The starting design was a 63-residue minibinder with no reliably modelled position on its target, a Streptomyces protein containing a type IV restriction endonuclease Mrr domain.

Target sequence, possibly a single domain of the protein: MTRSAERTPTDPKWRVYEKAVAEYVRQLDPGVTVEHDQRLPGLLSGRPRQIDVLVRGKLAGETILIVWECKDYARAVGLGTVEEFISKLVDVGANKGVLIASCGFTEAAIRRLENTAQPRVNAYMFRVGPPPPKARYEDLDDWLD

Starting binder sequence: MMTVEIWMLINGKSYDFFVYLETDELKYRDEKGELKDASEFEGPKDVLKIAKKKKKVILELYR

Predicted structure:
């Protein structure tokens, strides 16, 4: 008989987090369609693209597509992953993207996201710890070395 | 004091909120870099709603 089957439990924080995200979407607009694990044709690539959460709705008679991706990475999401997500949005004709990372984003990834206007991308991350010092504008770190 | 930082990039603008785990407070960092209570938040109401929803989830995760 083997007793070593005690693997790490599923992280309940991530599962609760995904549920909260799904409920948030439903609260924003109960008239939209929310679908999980969908595939859309890549209009530019010709290949099917996998979508974690697809939101469809109508605004003034026009169809709106919002694509959500949750990245459960053990480390910060990097520039390449962000650019891949933005490219996927363009490929499937999404109007807006939402990118969620459990371990945050690298500096380059954040900069890329902040400078992306079409399609617009909302991004979220969690960090645990004390609040960081005052905003970057007061960067006084030239004395570090 | 332990906090969970909620950094959000929404429509090309970043917003920075902090959930205080010991007091259940929600604060945000204004454009001058000062931490203020979320009741003083003057940005889009949708952003504040997102932050409050995340606060609720975070507090449940850390109980």
């Amino acid at each position: 008989m083997t007793r070593s089957a005690e693997r790490t439990p599923t992280d309940p924080k991530w599962r609760v987090y995904e549920k909260a995200v799904a409920e948030y979407v439903r609260q924003l607009d109960p008239g939209v369609t929310v679908e999980h694990d969908q595939r859309l044709p890549g209009l530019l690539s010709g290949r099917p693209r996998q979508i974690d959460v697809l939101v469809r709705g109508k605004l003034a008679g026009e169809t709106i597509l919002i694509v959500w991706e949750c990245k459960d990475y053990a480390r910060a999401v990097g520039l390449g992953t962000v650019e891949e997500f933005i490219s996927k949005l363009v490929d499937v004709g999404a109007n807006k993207g939402v990118l969620i990372a459990s371990c945050g984003f690298t500096e380059a990834a954040i900069r890329r996201l902040e400078n992306t206007a079409q399609p617009r991308v909302n991004a979220y991350m969690f960090r645990v710890g004390p609040p960081p010092p005052k905003a970057r504008y007061e960067d006084l770190d030239d004395w570090l070395d | 004091m332990m906090t969970v930082e909620i950094w959000m990039l929404i429509n090309g603008k970043s917003y920075d909120f902090f959930v205080y785990l010991e007091t259940d407070e929600l604060k945000y960092r204004d454009e001058k870099g000062e931490l203020k209570d979320a009741s003083e938040f003057e940005g889009p109401k949708d952003v504040l709603k997102i932050a409050k929803k995340k606060k609720k989830v975070i507090l449940e995760l850390y109980r």

All structures and binding outcomes described here were computed, not measured. Each candidate was made by mutating the template, meaning the best binder up to that point.

## Candidate 1

Valine 4 to methionine in the binder's first strand, with phenylalanine 18 to glutamine in its second, left predicted binding about the same. One side chain grew longer and the other turned polar, but no dependable pose emerged. Neither mutation was kept.

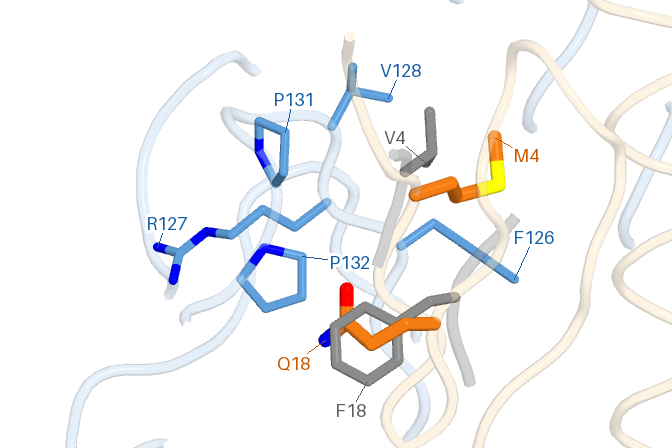
Valine 4 to methionine and phenylalanine 18 to glutamine, with old side chains gray, new ones orange, and target Phe126, Arg127, Val128, Pro131 and Pro132 blue. These views use one predicted model apiece and draw its polar contacts as dashes; only those that persist from model to model count as bonds in the text.

## Candidate 2

Glutamate 60 to lysine, in the binder's helix, made little difference to the modelled interaction. With the charge reversed, the binder's placement was still uncertain, and the template stood.

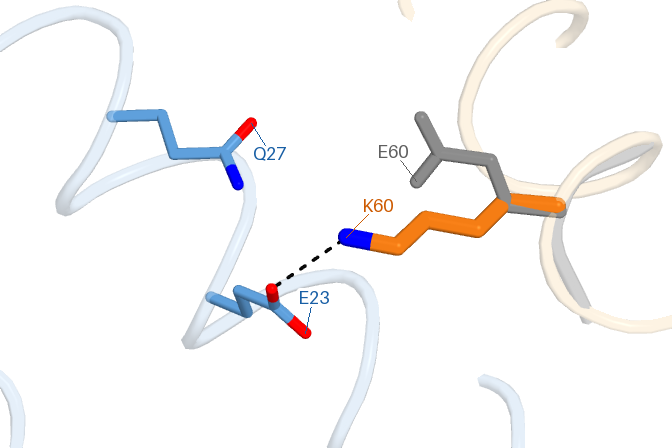
Glutamate 60 to lysine with target Glu23 and Gln27, the old binder overlaid on the new pose.

## Candidate 3

Changing tyrosine 20 to methionine in the second strand gave neither a better nor a poorer predicted binder. A flexible chain in place of the aromatic ring did not settle the pose, so tyrosine stayed.

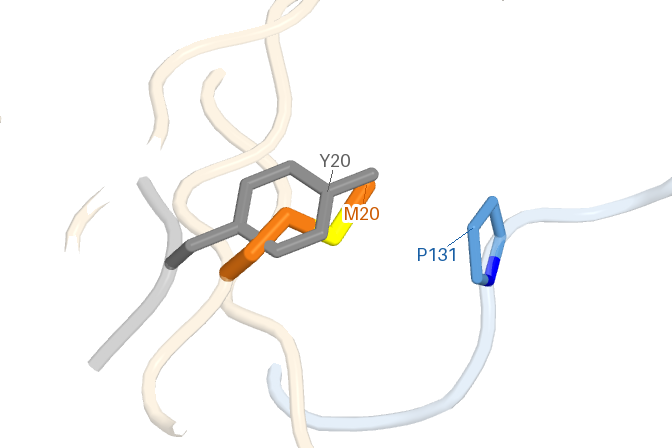
Tyrosine 20 to methionine, shown with target Pro131.

## Candidate 4

After tyrosine 62 to glutamine, at the end of the helix, predicted binding was essentially unchanged. The model was too uncertain to assign contacts to either side chain, and the mutation was dropped.

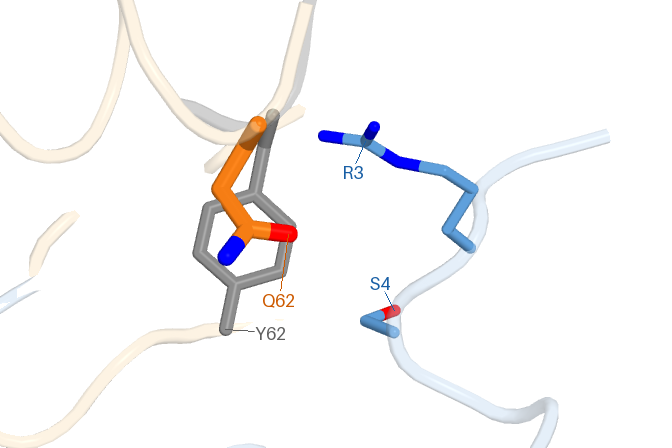
Tyrosine 62 to glutamine with target Arg3 and Ser4, the old binder superimposed on the new pose.

## Candidate 5

Threonine 3 to isoleucine and isoleucine 10 to glutamate left the modelled interaction much as it was. The first strand became more hydrophobic at one end and charged at the other without finding a definite place on the target. Both mutations were set aside.

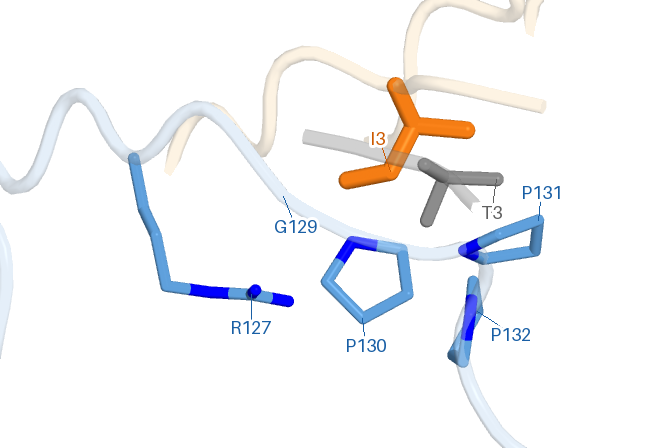
Threonine 3 to isoleucine, with target Arg127, Gly129, Pro130, Pro131 and Pro132.

## Candidate 6

Pairing tryptophan 7 to phenylalanine with isoleucine 10 to glutamate, both in the first strand, produced a comparable predicted binder. With neither design docked convincingly, this said little about the smaller ring or the added charge. The template was retained.

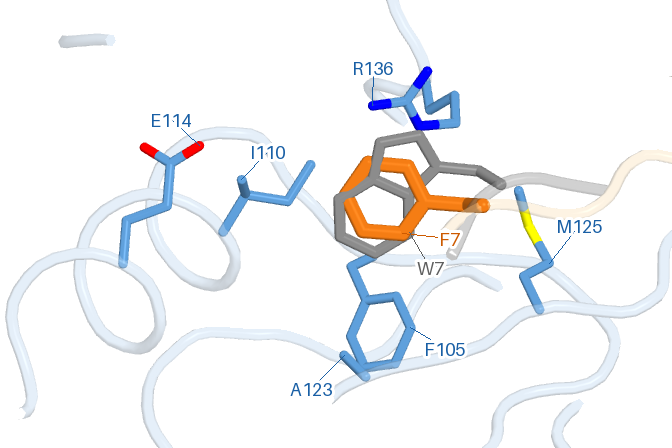
Tryptophan 7 to phenylalanine, with target residues including Phe105, Ile110, Ala123 and Met125.

## Candidate 7

Asparagine 11 to tyrosine, in the loop after the first strand, had no appreciable effect on predicted binding. The extra aromatic surface left the pose unresolved and was not carried forward.

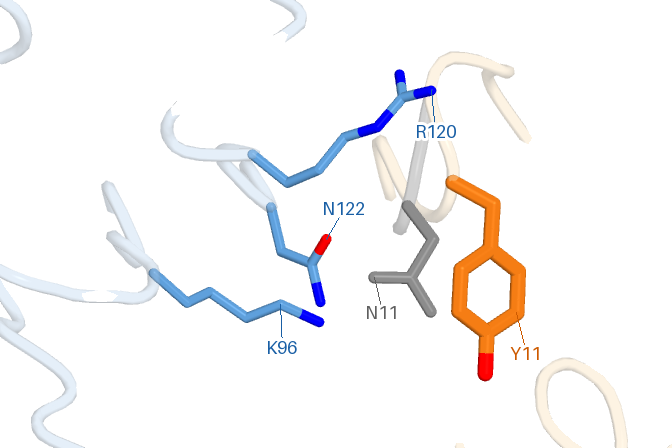
Asparagine 11 to tyrosine, with target Lys96, Arg120 and Asn122.

## Candidate 8

With phenylalanine 18 to leucine in the second strand and glutamate 34 to leucine in the fourth, the modelled interaction stayed level. There was still no trustworthy interface to inspect, and the starting design remained the template.

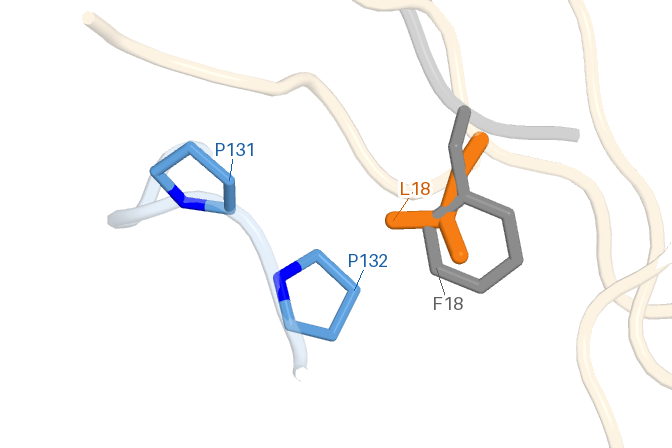
Phenylalanine 18 to leucine, with target Pro131 and Pro132.

## Candidate 9

Lysine 53 to leucine and valine 57 to isoleucine, both in the helix, gave a far better predicted binder. It now took a well-defined pose. Binder Leu53 lay against target Tyr24 and Leu28, while binder Ile57 met Tyr17, Ala20, Val21 and Tyr24 along the same target helix. The binder's first strand also paired with a target strand, through backbone hydrogen bonds to Ala123, Met125 and Arg127.

Positions four apart share a face of a helix, so removing a charge and adding hydrocarbon there plausibly matched this largely nonpolar target surface. The mutations were not tested separately, and neither could take the credit alone. This candidate became the template.

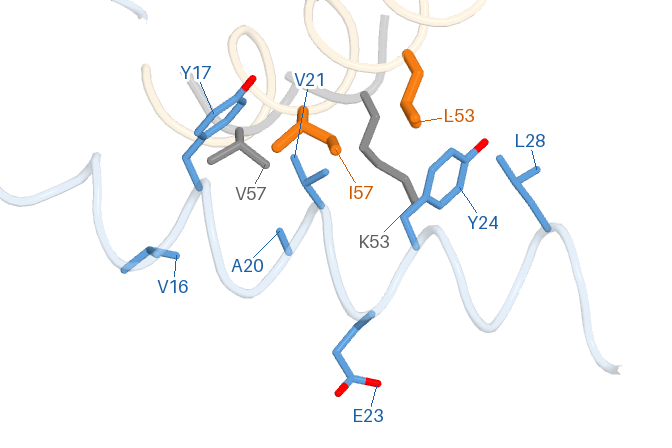
Lysine 53 to leucine and valine 57 to isoleucine, with target residues including Tyr17, Ala20, Val21, Tyr24 and Leu28.

## Candidate 10

On changing tryptophan 7 to phenylalanine in the first strand, the modelled interface deteriorated. Tryptophan had touched target Phe105, Ile110, Ala123, Tyr124 and Met125. Phenylalanine kept the backbone hydrogen bond to Met125 but no longer reached Ala123 or Tyr124, suggesting that a single ring was too small to span the patch.

Contacts along the target's proline-rich loop also shifted: binder Met1 lost target Pro131 while binder Phe18 and Leu35 gained it, and binder Thr3 lost its hydrogen bond to target Pro130. Tryptophan was retained.

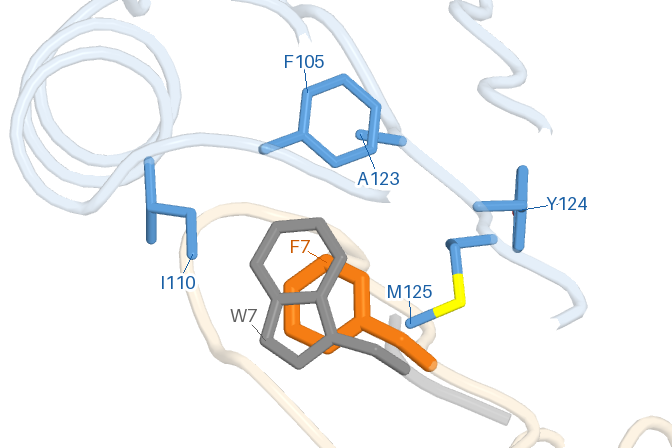
Tryptophan 7 to phenylalanine, with target Phe105, Ile110, Ala123, Tyr124 and Met125.

## Candidate 11

Leucine 9 to isoleucine, further along the first strand, weakened the modelled interaction. Like leucine, isoleucine rested on target Leu113, Glu114 and Ala123 and made a backbone hydrogen bond with Ala123, and it also reached target Ile110. However, binder Trp7 lost contact with target Ala123 and Tyr124, and binder Tyr62 lost a hydrogen bond to target Asp11. Isoleucine branches closer to the backbone, which may have disturbed the tryptophan on the same face of the strand. Leucine stayed.

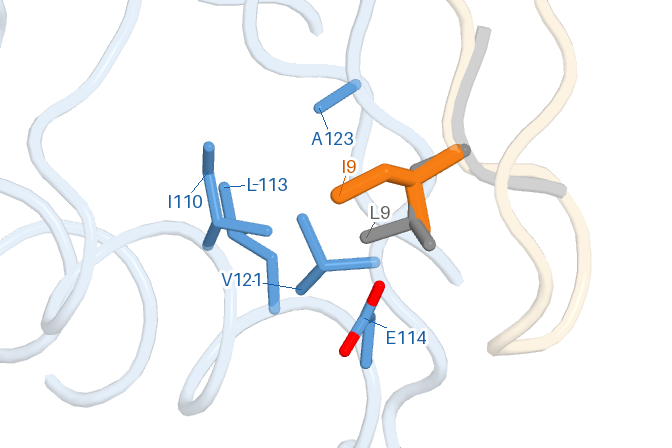
Leucine 9 to isoleucine, with target Ile110, Leu113, Glu114, Val121 and Ala123.

## Candidate 12

Combining leucine 9 to isoleucine with leucine 61 to isoleucine, near the end of the helix, made a poorer predicted binder. Position 61 still touched target Val16 and Tyr17, but traded a backbone hydrogen bond to target Lys13 for packing against it. Binder Ser14 gained a hydrogen bond to target Glu114, and binder Gly33 lost one with target Arg136.

Binder Trp7 again parted from target Ala123 and Tyr124. Position 9 could therefore have accounted for the decline, leaving the effect of position 61 unclear. Neither mutation was adopted.

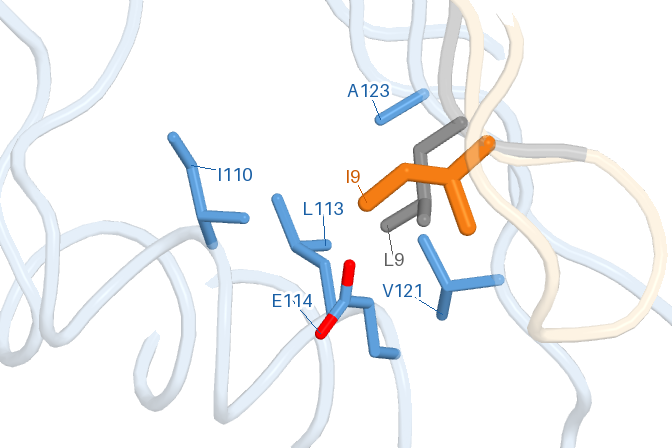
Leucine 9 to isoleucine, shown among target Ile110, Leu113, Glu114, Val121 and Ala123.

## Candidate 13

When leucine 9 to isoleucine was joined by aspartate 46 to asparagine in the helix, the modelled interaction got weaker. Position 46 made no lasting contact with the target, whether charged or neutral. Ile9 kept leucine's partners and binder Ser14 gained the hydrogen bond to target Glu114, but binder Trp7 lost target Ala123 and Tyr124 once more. That recurring loss pointed to the isoleucine as the likely cause. The template was unchanged.

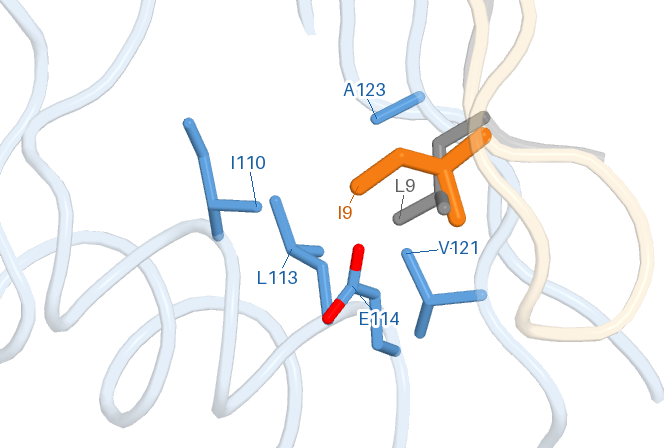
Leucine 9 to isoleucine, drawn with target Ile110, Leu113, Glu114, Val121 and Ala123.

## Candidate 14

Leucine 9 to tyrosine yielded a far poorer predicted binder. Tyrosine preserved the contacts with target Leu113, Glu114 and Ala123 and even added a hydrogen bond to the Glu114 backbone. Only the contact between binder Ile57 and target Val21 disappeared, so the contacts did not explain so large a decline. The site may suit leucine's particular shape better than either a bulky polar ring or an earlier branch. The mutation was discarded.

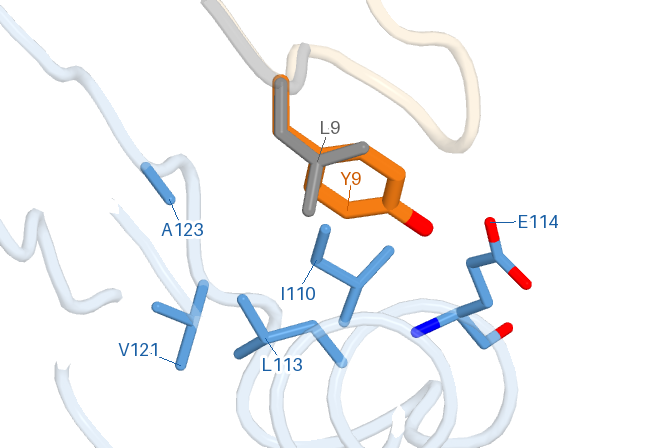
Leucine 9 to tyrosine, with target Ile110, Leu113, Glu114, Val121 and Ala123.

## Candidate 15

With lysine 54 to tryptophan, in the helix, the modelled interface improved greatly. Lysine had lain against target Tyr17 and Tyr124, hydrogen bonding to the former. Tryptophan gave up Tyr17 and instead spanned Ala20, Val21 and Tyr24 on the target's helix and Trp68, Tyr124 and Phe126 on its strands. Its broad indole ring probably filled this aromatic hollow better than a slender, charged chain could.

Nearby, binder Ile6 gained contact with target Phe126, and binder Ile50 with target Tyr24 and Tyr124. The gains apparently outweighed losses elsewhere, which included binder Ile10 leaving target Tyr124 and binder Ile57 leaving target Tyr17. This candidate became the template.

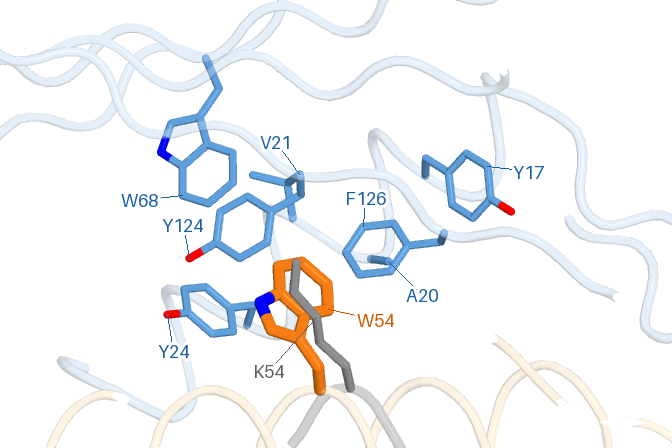
Lysine 54 to tryptophan, with target Tyr17, Ala20, Val21, Tyr24, Trp68, Tyr124 and Phe126.

## Candidate 16

Glutamate 5 to leucine, in the first strand, left the modelled interaction about as strong as before. The salt bridge to target Arg127 vanished while the backbone hydrogen bond with that residue remained, suggesting that the charge pair was dispensable. The template kept glutamate.

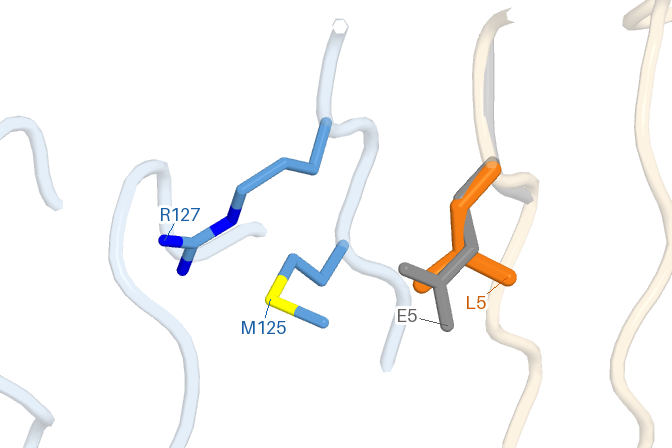
Glutamate 5 to leucine, with target Met125 and Arg127.

## The final design

The best predicted binder was candidate 15, carrying lysine 53 to leucine, lysine 54 to tryptophan and valine 57 to isoleucine. Its modelled interaction was far stronger than the starting design's, and its interface was predicted with confidence.

Final binder sequence: MMTVEIWMLINGKSYDFFVYLETDELKYRDEKGELKDASEFEGPKDVLKIAKLWKKIILELYR

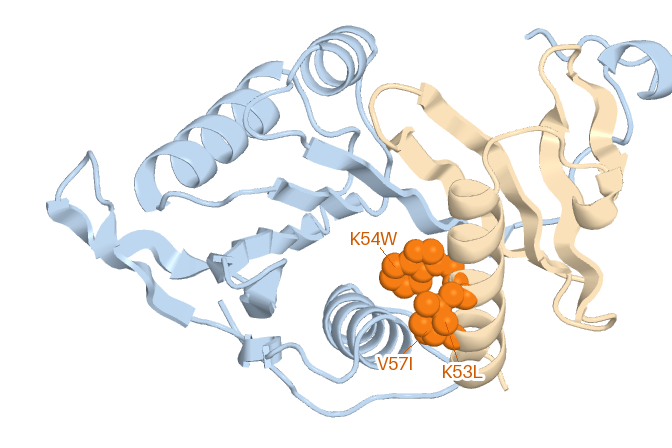
The whole final complex, with the target pale blue, the binder pale orange, and side chains that differ from the start as orange spheres.

## What the predictions favored

The predictions favored a binder that laid a hydrophobic helix face against the target's helix, from Val16 to Leu28. Tryptophan at binder position 54 reached the aromatic cluster of target Tyr24, Trp68, Tyr124 and Phe126, flanked by aliphatic side chains at 53 and 57, which were tested only as a pair. Both large gains involved replacing a lysine on this face.

The other main element was the binder's first strand, paired through its backbone with target Ala123 to Gly129. There the models preferred tryptophan at 7, covering target Phe105, Ile110 and Ala123 to Met125, and leucine at 9, against target Leu113, Glu114 and Ala123. Position 5 accepted either glutamate or leucine.

The predictions argued against shrinking position 7 to phenylalanine and against isoleucine or, especially, tyrosine at 9. Overall, well-fitted nonpolar side chains appeared to count for more on this target than an extra hydrogen bond or salt bridge.